Q: The target is aspartate kinase from Eubacteriales, possibly a single domain of it: MGANTVISTVDNITLVTLVGFPAQVDSIATILKSIAEYNINIDMISMAPTHGAFTGLSFTISDNDLVEVLAFTTKLKKETNVNVIVSSVNHKISVYDPAMKNTPGIAAKVFDAIAGTKADLRLITTSEVEISLLVTEADFDTVLSAIQNAVL

The starting design is a 90-residue minibinder: RHIELPRPLRNDEEVFIVRFRDRVEGVIDLLAILIVPPPANGPPDPDEEIQAELWVVELDDDGNPTDEPVKYIIRIRRGNVPRLLRIFAQ

Predicted starting complex, target first:
């Protein structure tokens, strides 16, 4: 592990969490279409398991796009009972390793390294070859170092 | 210009008021009121995670609120509040 491992980072990330969001696919499509009309790129997206008709939907944007998203979600809150939680000044750390596809336990090794830091992980997304994590700026250096030591 | 707070302030809360415009043409003008809680213990700790309230209301063409403000919860380190305010001012 490590020969083809690439670690990348993105700073200035805002996490938006919609609590009590309708779980219907039409509602999700509508919000994503609206955000795209503002020419805003969504990077990470996650949906919590549903309880009845509602879910929690989280997505990330650049800090610089927060004002436009607030303009949109202010209209959304008038039409629904959704609650919006915003967390700004975060960093994304991405660990890309094509060996993950065929090597069980690489993800566990990354999370073992992070566990020792006591950092607050704000969001996690994974694919067959990539792990992306969202951490606060305060935790960034510590988490990045722990990951580098574990996989490089 | 007189700006009404969305609720009475609790003791030692700090208020920041910012007006900002959506960068998408033809969209609304917003007023944001950020209410920051007092320090949990003693002097302000820049590393303290806080939950601030952000109240947002759309303004009409005359600069008047169009409706009741809506509340957001902002999770941020206390020392990063100035960076958040700079984001709003851009």
């Amino acid at each position: 592990m490590g020969a083809n491992t690439v670690i990348s980072t993105v700073d200035n990330i805002t996490l938006v969490t919609l609590v009590g969001f309708p779980a219907q696919v039409d509602s999700i499509a509508t919000i994503l279409k609206s955000i795209a009309e503002y020419n805003i790129n969504i990077d990470m997206i996650s949906m919590a398991p549903t309880h009845g008709a509602f879910t929690g939907l989280s997505f990330t944007i650049s800090d610089n796009d927060l004002v436009e998203v607030l303009a949109f979600t202010t209209k959304l809150k008038k039409e629904t009972n959704v609650n919006v939680i915003v967390s700004s000044v975060n960093h994304k750390i991405s660990v890309y390793d094509p060996a993950m596809k065929n090597t069980p336990g690489i993800a566990a090794k990354v999370f073992d390294a992070i566990a020792g830091t006591k950092a607050d992980l704000r969001l996690i997304t994974t694919s067959e070859v990539e792990i992306s994590l969202l951490v606060t700026e305060a935790d960034f250096d510590t988490v990045l170092s722990a990951i580098q030591n574990a996989v490089l | 210009r007189h700006i009404e707070l969305p609720r009475p302030l609790r003791n030692d809360e700090e208020v920041f008021i910012v007006r900002f415009r959506d960068r998408v043409e033809g969209v609304i003008d917003l007023l944001a009121i950020l209410i920051v809680p007092p320090p949990a213990n003693g002097p302000p700790d820049p590393d303290e995670e806080i939950q601030a309230e952000l109240w947002v209301v759309e303004l009409d063409d005359d600069g008047n609120p169009t409706d009741e403000p809506v509340k957001y919860i902002i999770r941020i380190r206390r020392g990063n509040v100035p960076r958040l305010l700079r984001i709003f001012a851009q």

Where do they meet?

A: The binder's fourth strand pairs with the target strand at Val84 to Ser87. To one side lies the target's helical stretch from Leu66 to Lys78, and to the other its Asp120, Arg122 and Glu137. All structures and binding effects here are computed and await experimental confirmation.

Q: Is Arg23Asn in the binder a gain-of-affinity edit?

A: No, predicted affinity is about unchanged. This loop position loses a salt bridge to target Glu68 and a hydrogen bond to the backbone of target Asn64, so both appear dispensable. The start remains the working design.

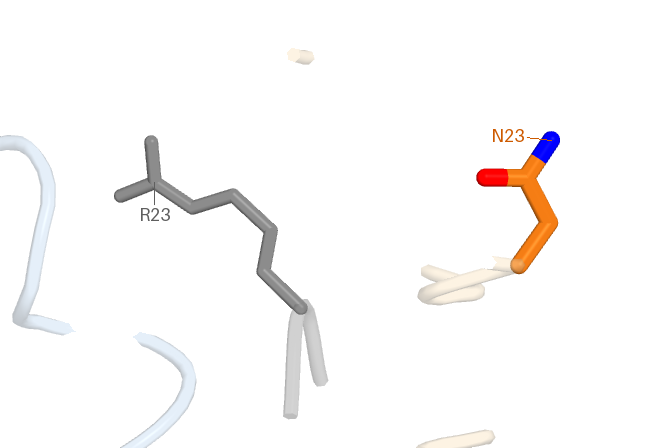
Arg23Asn, with the old side chain gray and the new orange; target residues, blue in close-ups, are too distant to appear here. In every panel, a dashed line is a polar contact in that particular model; the text goes by what most predictions agree on, which may be fewer bonds.

Q: Will Arg83Leu let the binder engage the target more strongly?

A: No, about as strongly in the prediction, so Arg83 stays. From the binder's helix it reaches target Asn12, Val89 and Glu137, while leucine holds none of them. Binder Arg77 and Asn80 pick up Glu137, which may compensate.

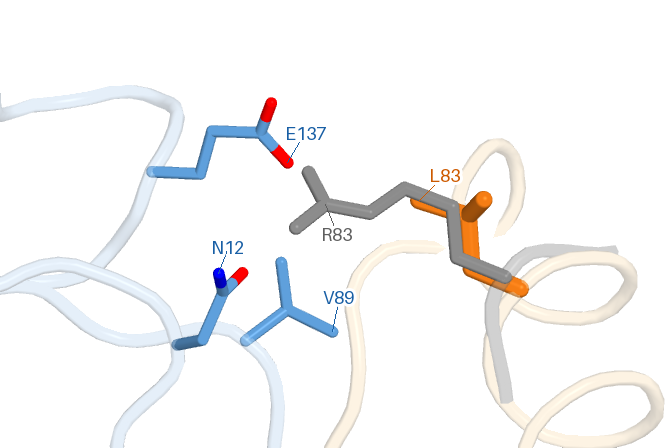
Arg83Leu with target Asn12, Val89 and Glu137.

Q: Does Arg77Asp make a better or a worse binder?

A: A better predicted binder, and the new working design. On the fourth strand, arginine rests against target Ala138, whereas aspartate only grazes it and Thr136. Those contacts explain little, though removing positive charge near target Arg122 may help.

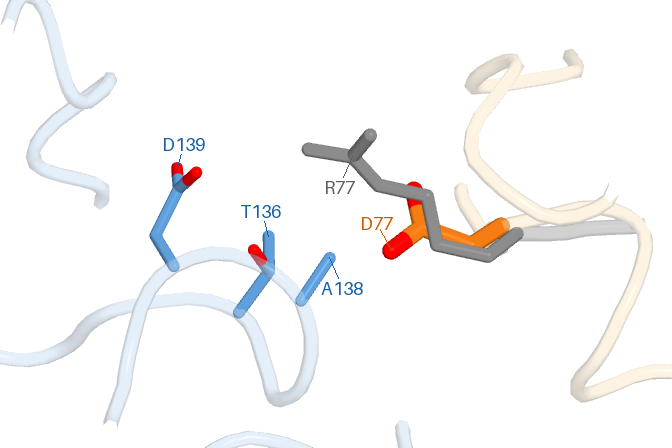
Arg77Asp with target Thr136, Ala138 and Asp139.

Q: Is Phe88Met an upgrade?

A: Yes, a predicted upgrade, and it is kept. Phenylalanine in the binder's helix touches target Leu66 and Leu70, and methionine retains only Leu70. Since contact shrinks, the benefit may come from removing a bulky, rigid ring.

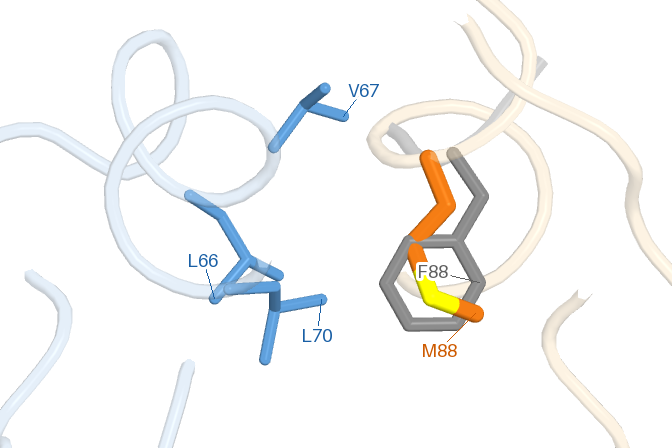
Phe88Met with target Leu66, Val67 and Leu70.

Q: Does Met88Glu then raise affinity?

A: No, computed affinity is much the same, and Met88 stays. Glutamate gives up target Leu70 and just brushes Val67. That fits the idea that losing the ring matters more than methionine's own packing.

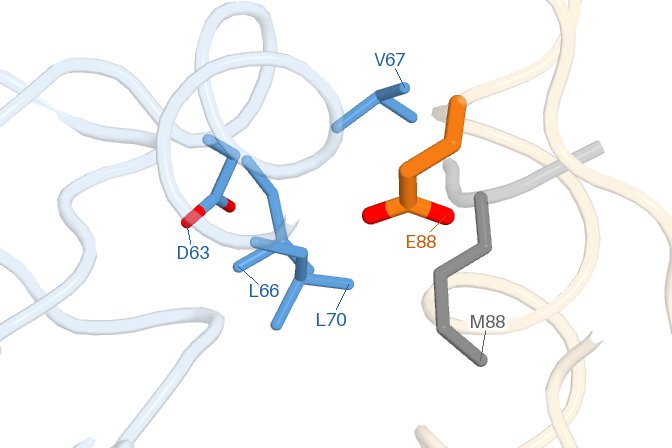
Met88Glu with target Asp63, Leu66, Val67 and Leu70.

Q: Will Glu58Phe make the binder hold on more strongly?

A: No, less strongly by prediction, so it is dropped. Glutamate on the third strand scarcely reaches target Lys75, while phenylalanine lies against Ala71, Thr74 and Lys75. Binder Phe20, Asp22 and Arg23 lose contacts, however, suggesting that the ring disturbs the fit along the target helix.

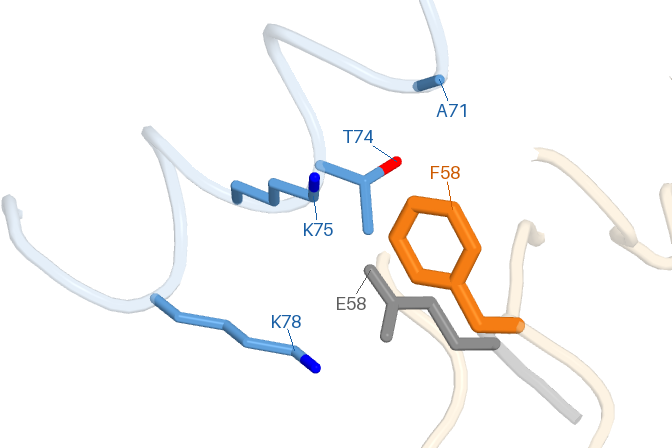
Glu58Phe with target Ala71, Thr74, Lys75 and Lys78.

Q: Is the Glu49Asn mutant a better or a worse binder?

A: A better one, as modelled, and it becomes the working design. This third-strand glutamate forms a salt bridge with target Arg122 but also sits near the target's negative Asp120. Neutral asparagine hydrogen-bonds to Arg122, plausibly keeping the partner without the repulsion.

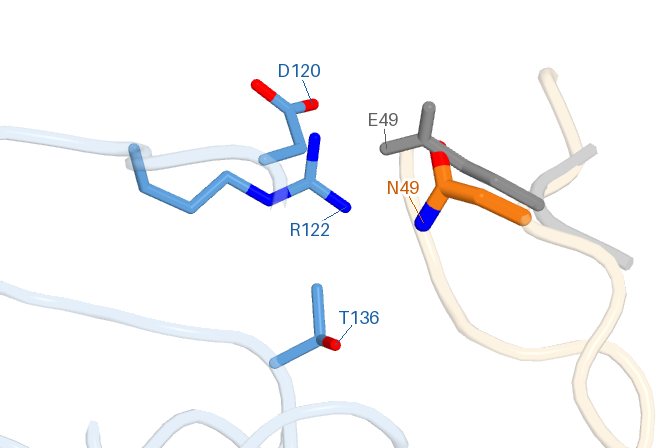
Glu49Asn with target Asp120, Arg122 and Thr136.

Q: Is Arg75Lys an upgrade?

A: No, more of a predicted sidegrade, so Arg75 stays. Lysine keeps the fourth strand's backbone bonds to target Val86 and Ser87. It loses both the salt bridge to target Asp120 and the close approach to positive Arg122, changes that may cancel.

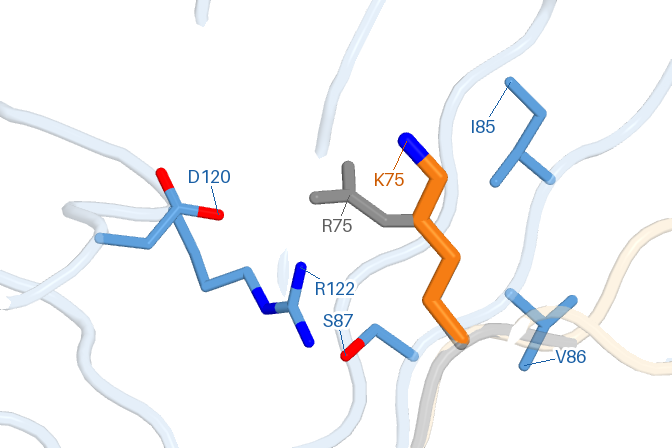
Arg75Lys with target Ile85, Val86, Ser87, Asp120 and Arg122.

Q: Is Ile87Leu a gain-of-affinity edit?

A: No, expected affinity holds level, and Ile87 remains. The two side chains are alike in size and greasiness, and either reaches from the binder's helix to target Asp63 and Leu66.

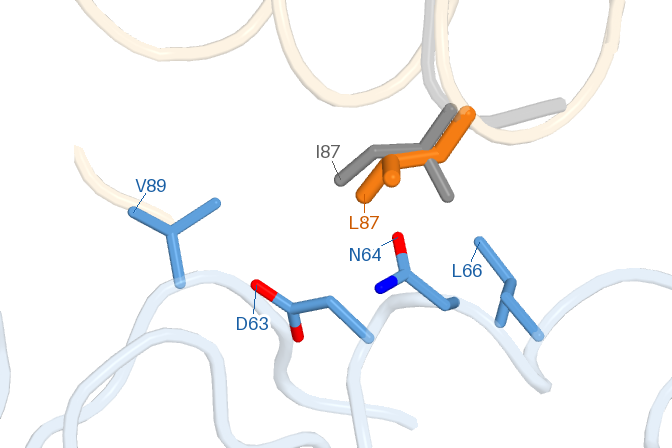
Ile87Leu with target Asp63, Asn64, Leu66 and Val89.

Q: Will Tyr72Phe let the binder engage more strongly?

A: No, about as strongly in the model, so tyrosine stays. Removing the hydroxyl from this fourth-strand residue costs hydrogen bonds to target Leu70, Thr73 and Thr74. The ring still nestles against target Leu70, Thr73 and Val84, which may be enough.

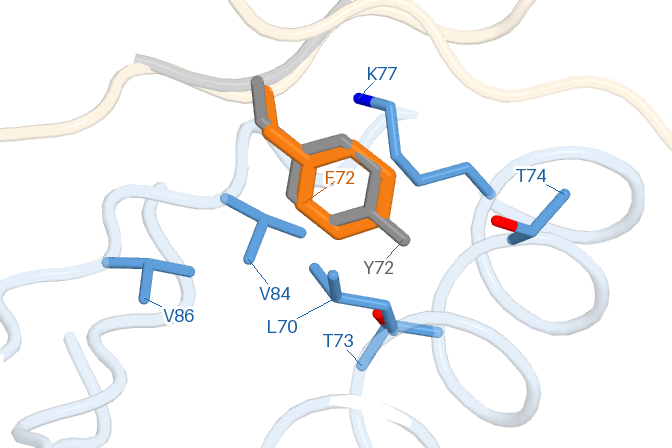
Tyr72Phe with target Leu70, Thr73, Thr74 and Val84.

Q: Does Leu54Phe give a better or a worse binder?

A: A worse one, by prediction, and it is set aside. Both side chains meet target Leu70 from the third strand, so the contacts leave this unexplained. The larger ring may crowd the space.

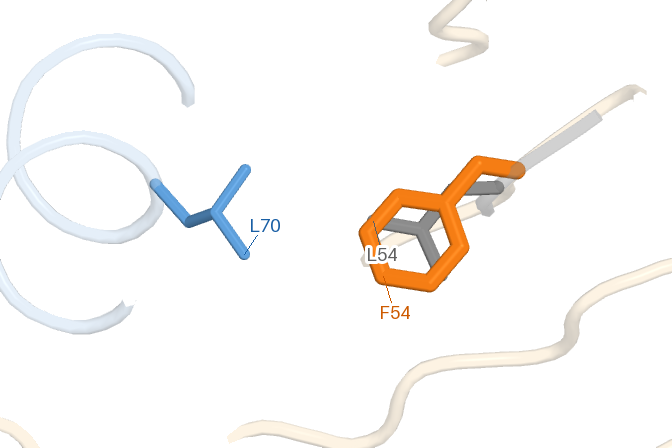
Leu54Phe with target Leu70.

Q: Is Asp77Gln/Asn80Lys an upgrade?

A: No, a predicted downgrade, and neither is kept. Glutamine trades aspartate's hydrogen bond to the target's Ala138 backbone for one to Thr136. The loop lysine keeps target Val89 and adds a salt bridge to Glu137, while binder Asp47 loses touch with target Ala138. Losing the hold on Ala138 may matter, but neither edit can be blamed alone.

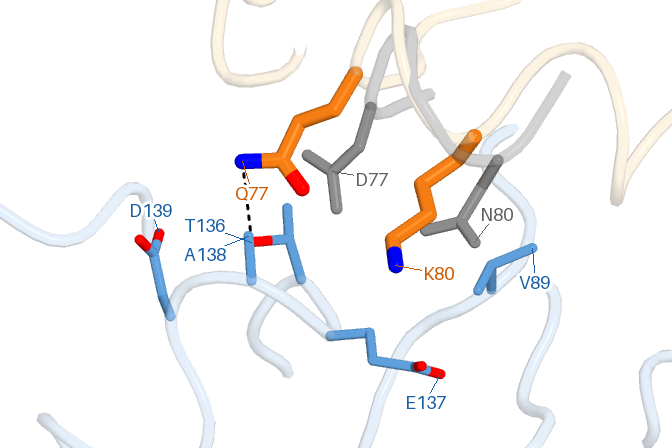
Asp77Gln/Asn80Lys with target Val89, Thr136, Glu137 and Ala138.

Q: Does Leu30Ala increase affinity?

A: No, predicted affinity is comparable, and Leu30 stays. Shortening this second-strand side chain removes its contact with target Ala71, but binder Ile28 takes that contact up, perhaps covering the loss.

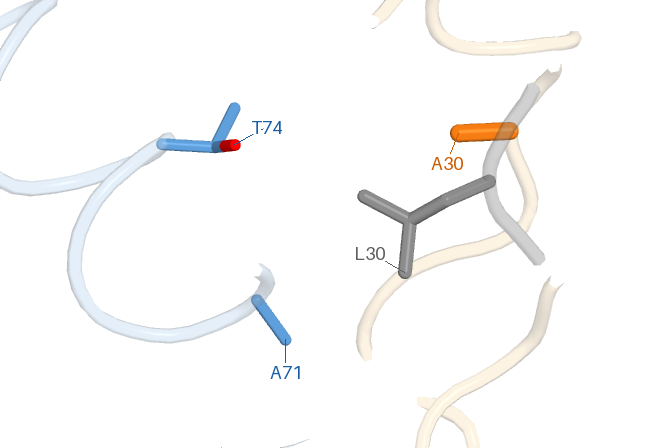
Leu30Ala with target Ala71 and Thr74.

Q: Will the Tyr72His mutant grip more strongly?

A: No, it is expected to grip about as strongly, so tyrosine remains. Histidine has fewer hydrogen bonds, keeping the one to target Thr73, and binder Lys71 loses its bond to target Lys77. Like the other two rings, it touches target Leu70 and Val84, which may be what counts.

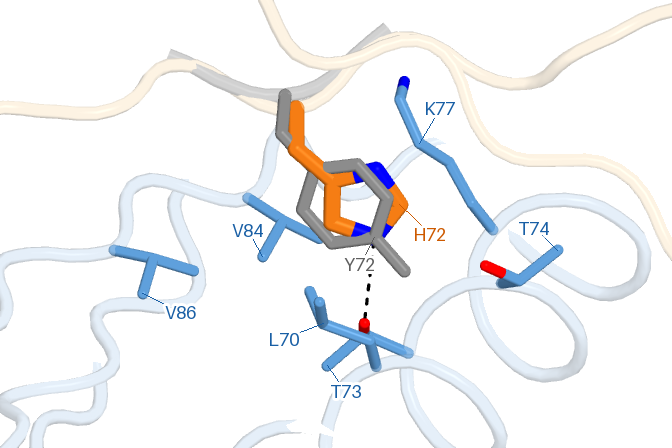
Tyr72His with target Leu70, Thr73, Lys77 and Val84.

Q: Does Asp22Pro make the binder better or worse?

A: Better, according to the prediction, and it joins the working design. Proline keeps this loop against target Ala71 and adds Glu68, while binder Glu58 gains a salt bridge to target Lys75. It may help by stiffening the loop or by removing negative charge near Glu68.

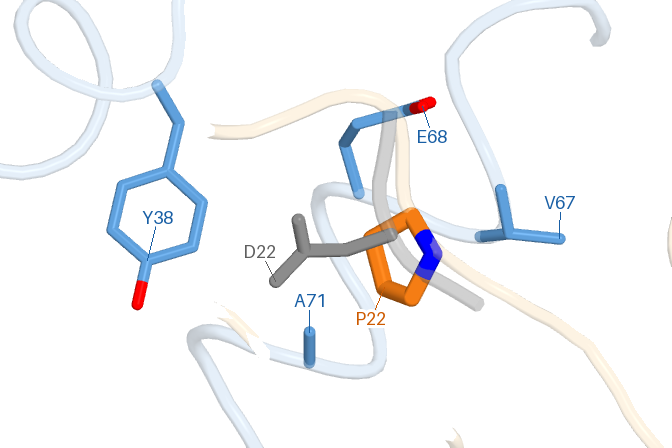
Asp22Pro with target Tyr38, Val67, Glu68 and Ala71.

Q: Is Asn49Phe/Asp77Leu an upgrade?

A: No, a computed sidegrade, and it is not carried forward. Hydrogen bonds to target Arg122 and Ala138 give way to packing, with phenylalanine against target Arg122 and Thr136 and leucine along Thr136 to Ala138. For this pair, nonpolar contact seems to stand in for polar bonds.

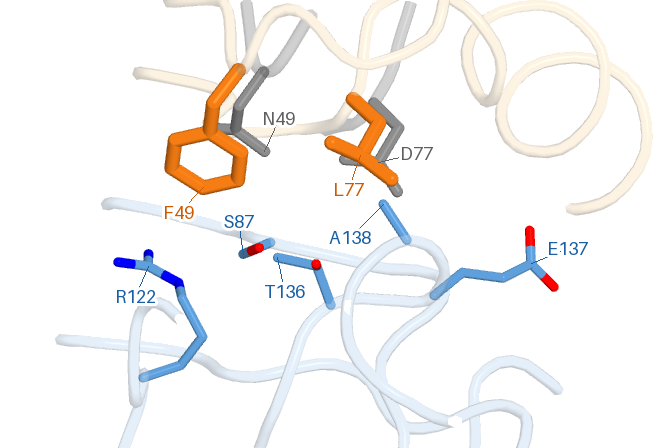
Asn49Phe/Asp77Leu with target Arg122, Thr136, Glu137 and Ala138.

Q: Does Phe20Met/Ile74Met bring a gain in affinity?

A: Yes, predicted affinity improves, and both enter the working design. Each keeps its old partners: target Val67 and Leu70 for Met20 on the first strand, and target Val86 for Met74 on the fourth. Binder Arg75 gains a backbone hydrogen bond to target Ser88, so flexible side chains may let the strands pair further. The credit cannot be split between the edits.

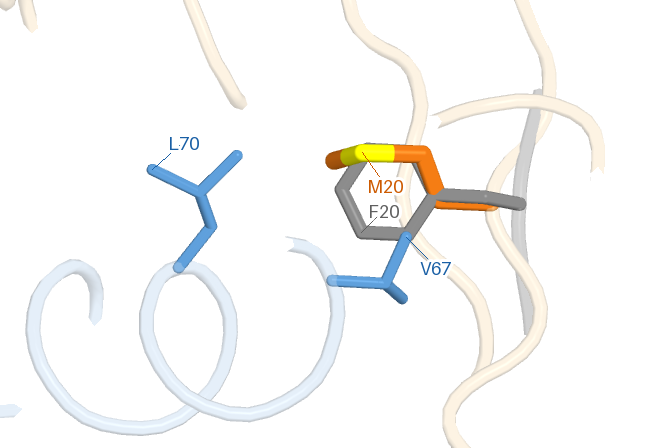
Phe20Met with target Val67 and Leu70.

Q: Will Arg21Gln let the binder engage more strongly?

A: No, about as strongly, as computed, so Arg21 stays. This loop position is peripheral: arginine only skims target Val67, and glutamine does the same with Val67 and Glu68.

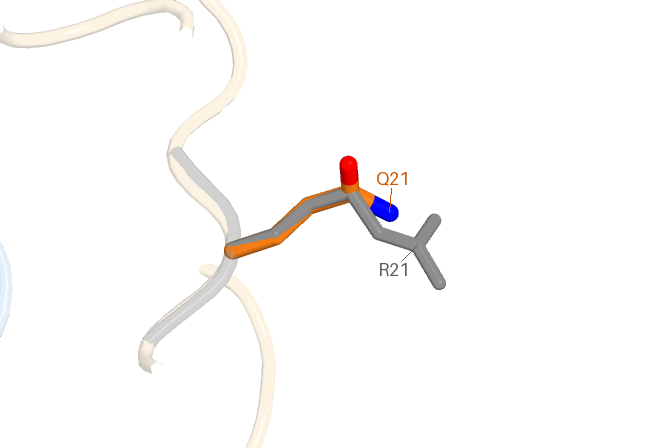
Arg21Gln, with no target residue near enough to draw.

Q: Which design ranks best overall?

A: The one carrying Phe20Met/Asp22Pro/Glu49Asn/Ile74Met/Arg77Asp/Phe88Met. It is predicted to be far better than the start, with a confidently modelled interface: RHIELPRPLRNDEEVFIVRMRPRVEGVIDLLAILIVPPPANGPPDPDENIQAELWVVELDDDGNPTDEPVKYIMRIDRGNVPRLLRIMAQ

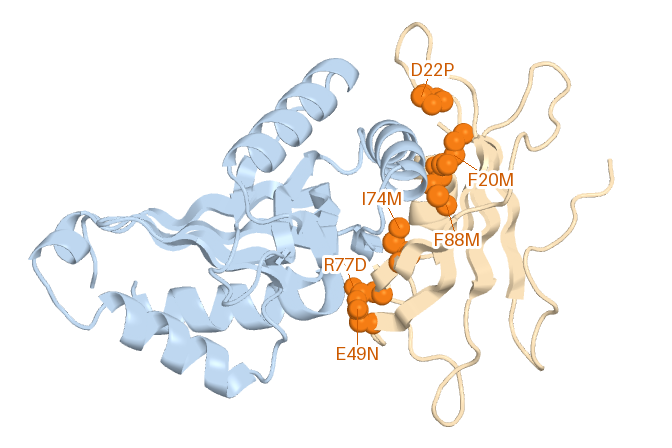
The final complex, with the target pale blue, the binder pale orange and the changed side chains as orange spheres.

Q: What does this target want from a binder?

A: The predictions favor a strand that pairs through the backbones of binder residues 73 and 75 with target Val84, Val86 and Ser88. Beside it they favor moderately sized hydrophobic side chains over target Val67, Leu70 and Val86: binder Leu54, and Met20 together with Met74. Binder position 72 spans the target's helix and strand, and all three rings tried serve there.

At the edges they favor binder Pro22, neutral Asn49 over glutamate, and Asp77 over arginine. They disfavor phenylalanine at binder positions 54, 58 and 88, and the Gln77/Lys80 pair. Extra contacts or salt bridges alone do not ensure better predicted binding, which seems to depend more on an uncrowded fit and on the neighbouring charges.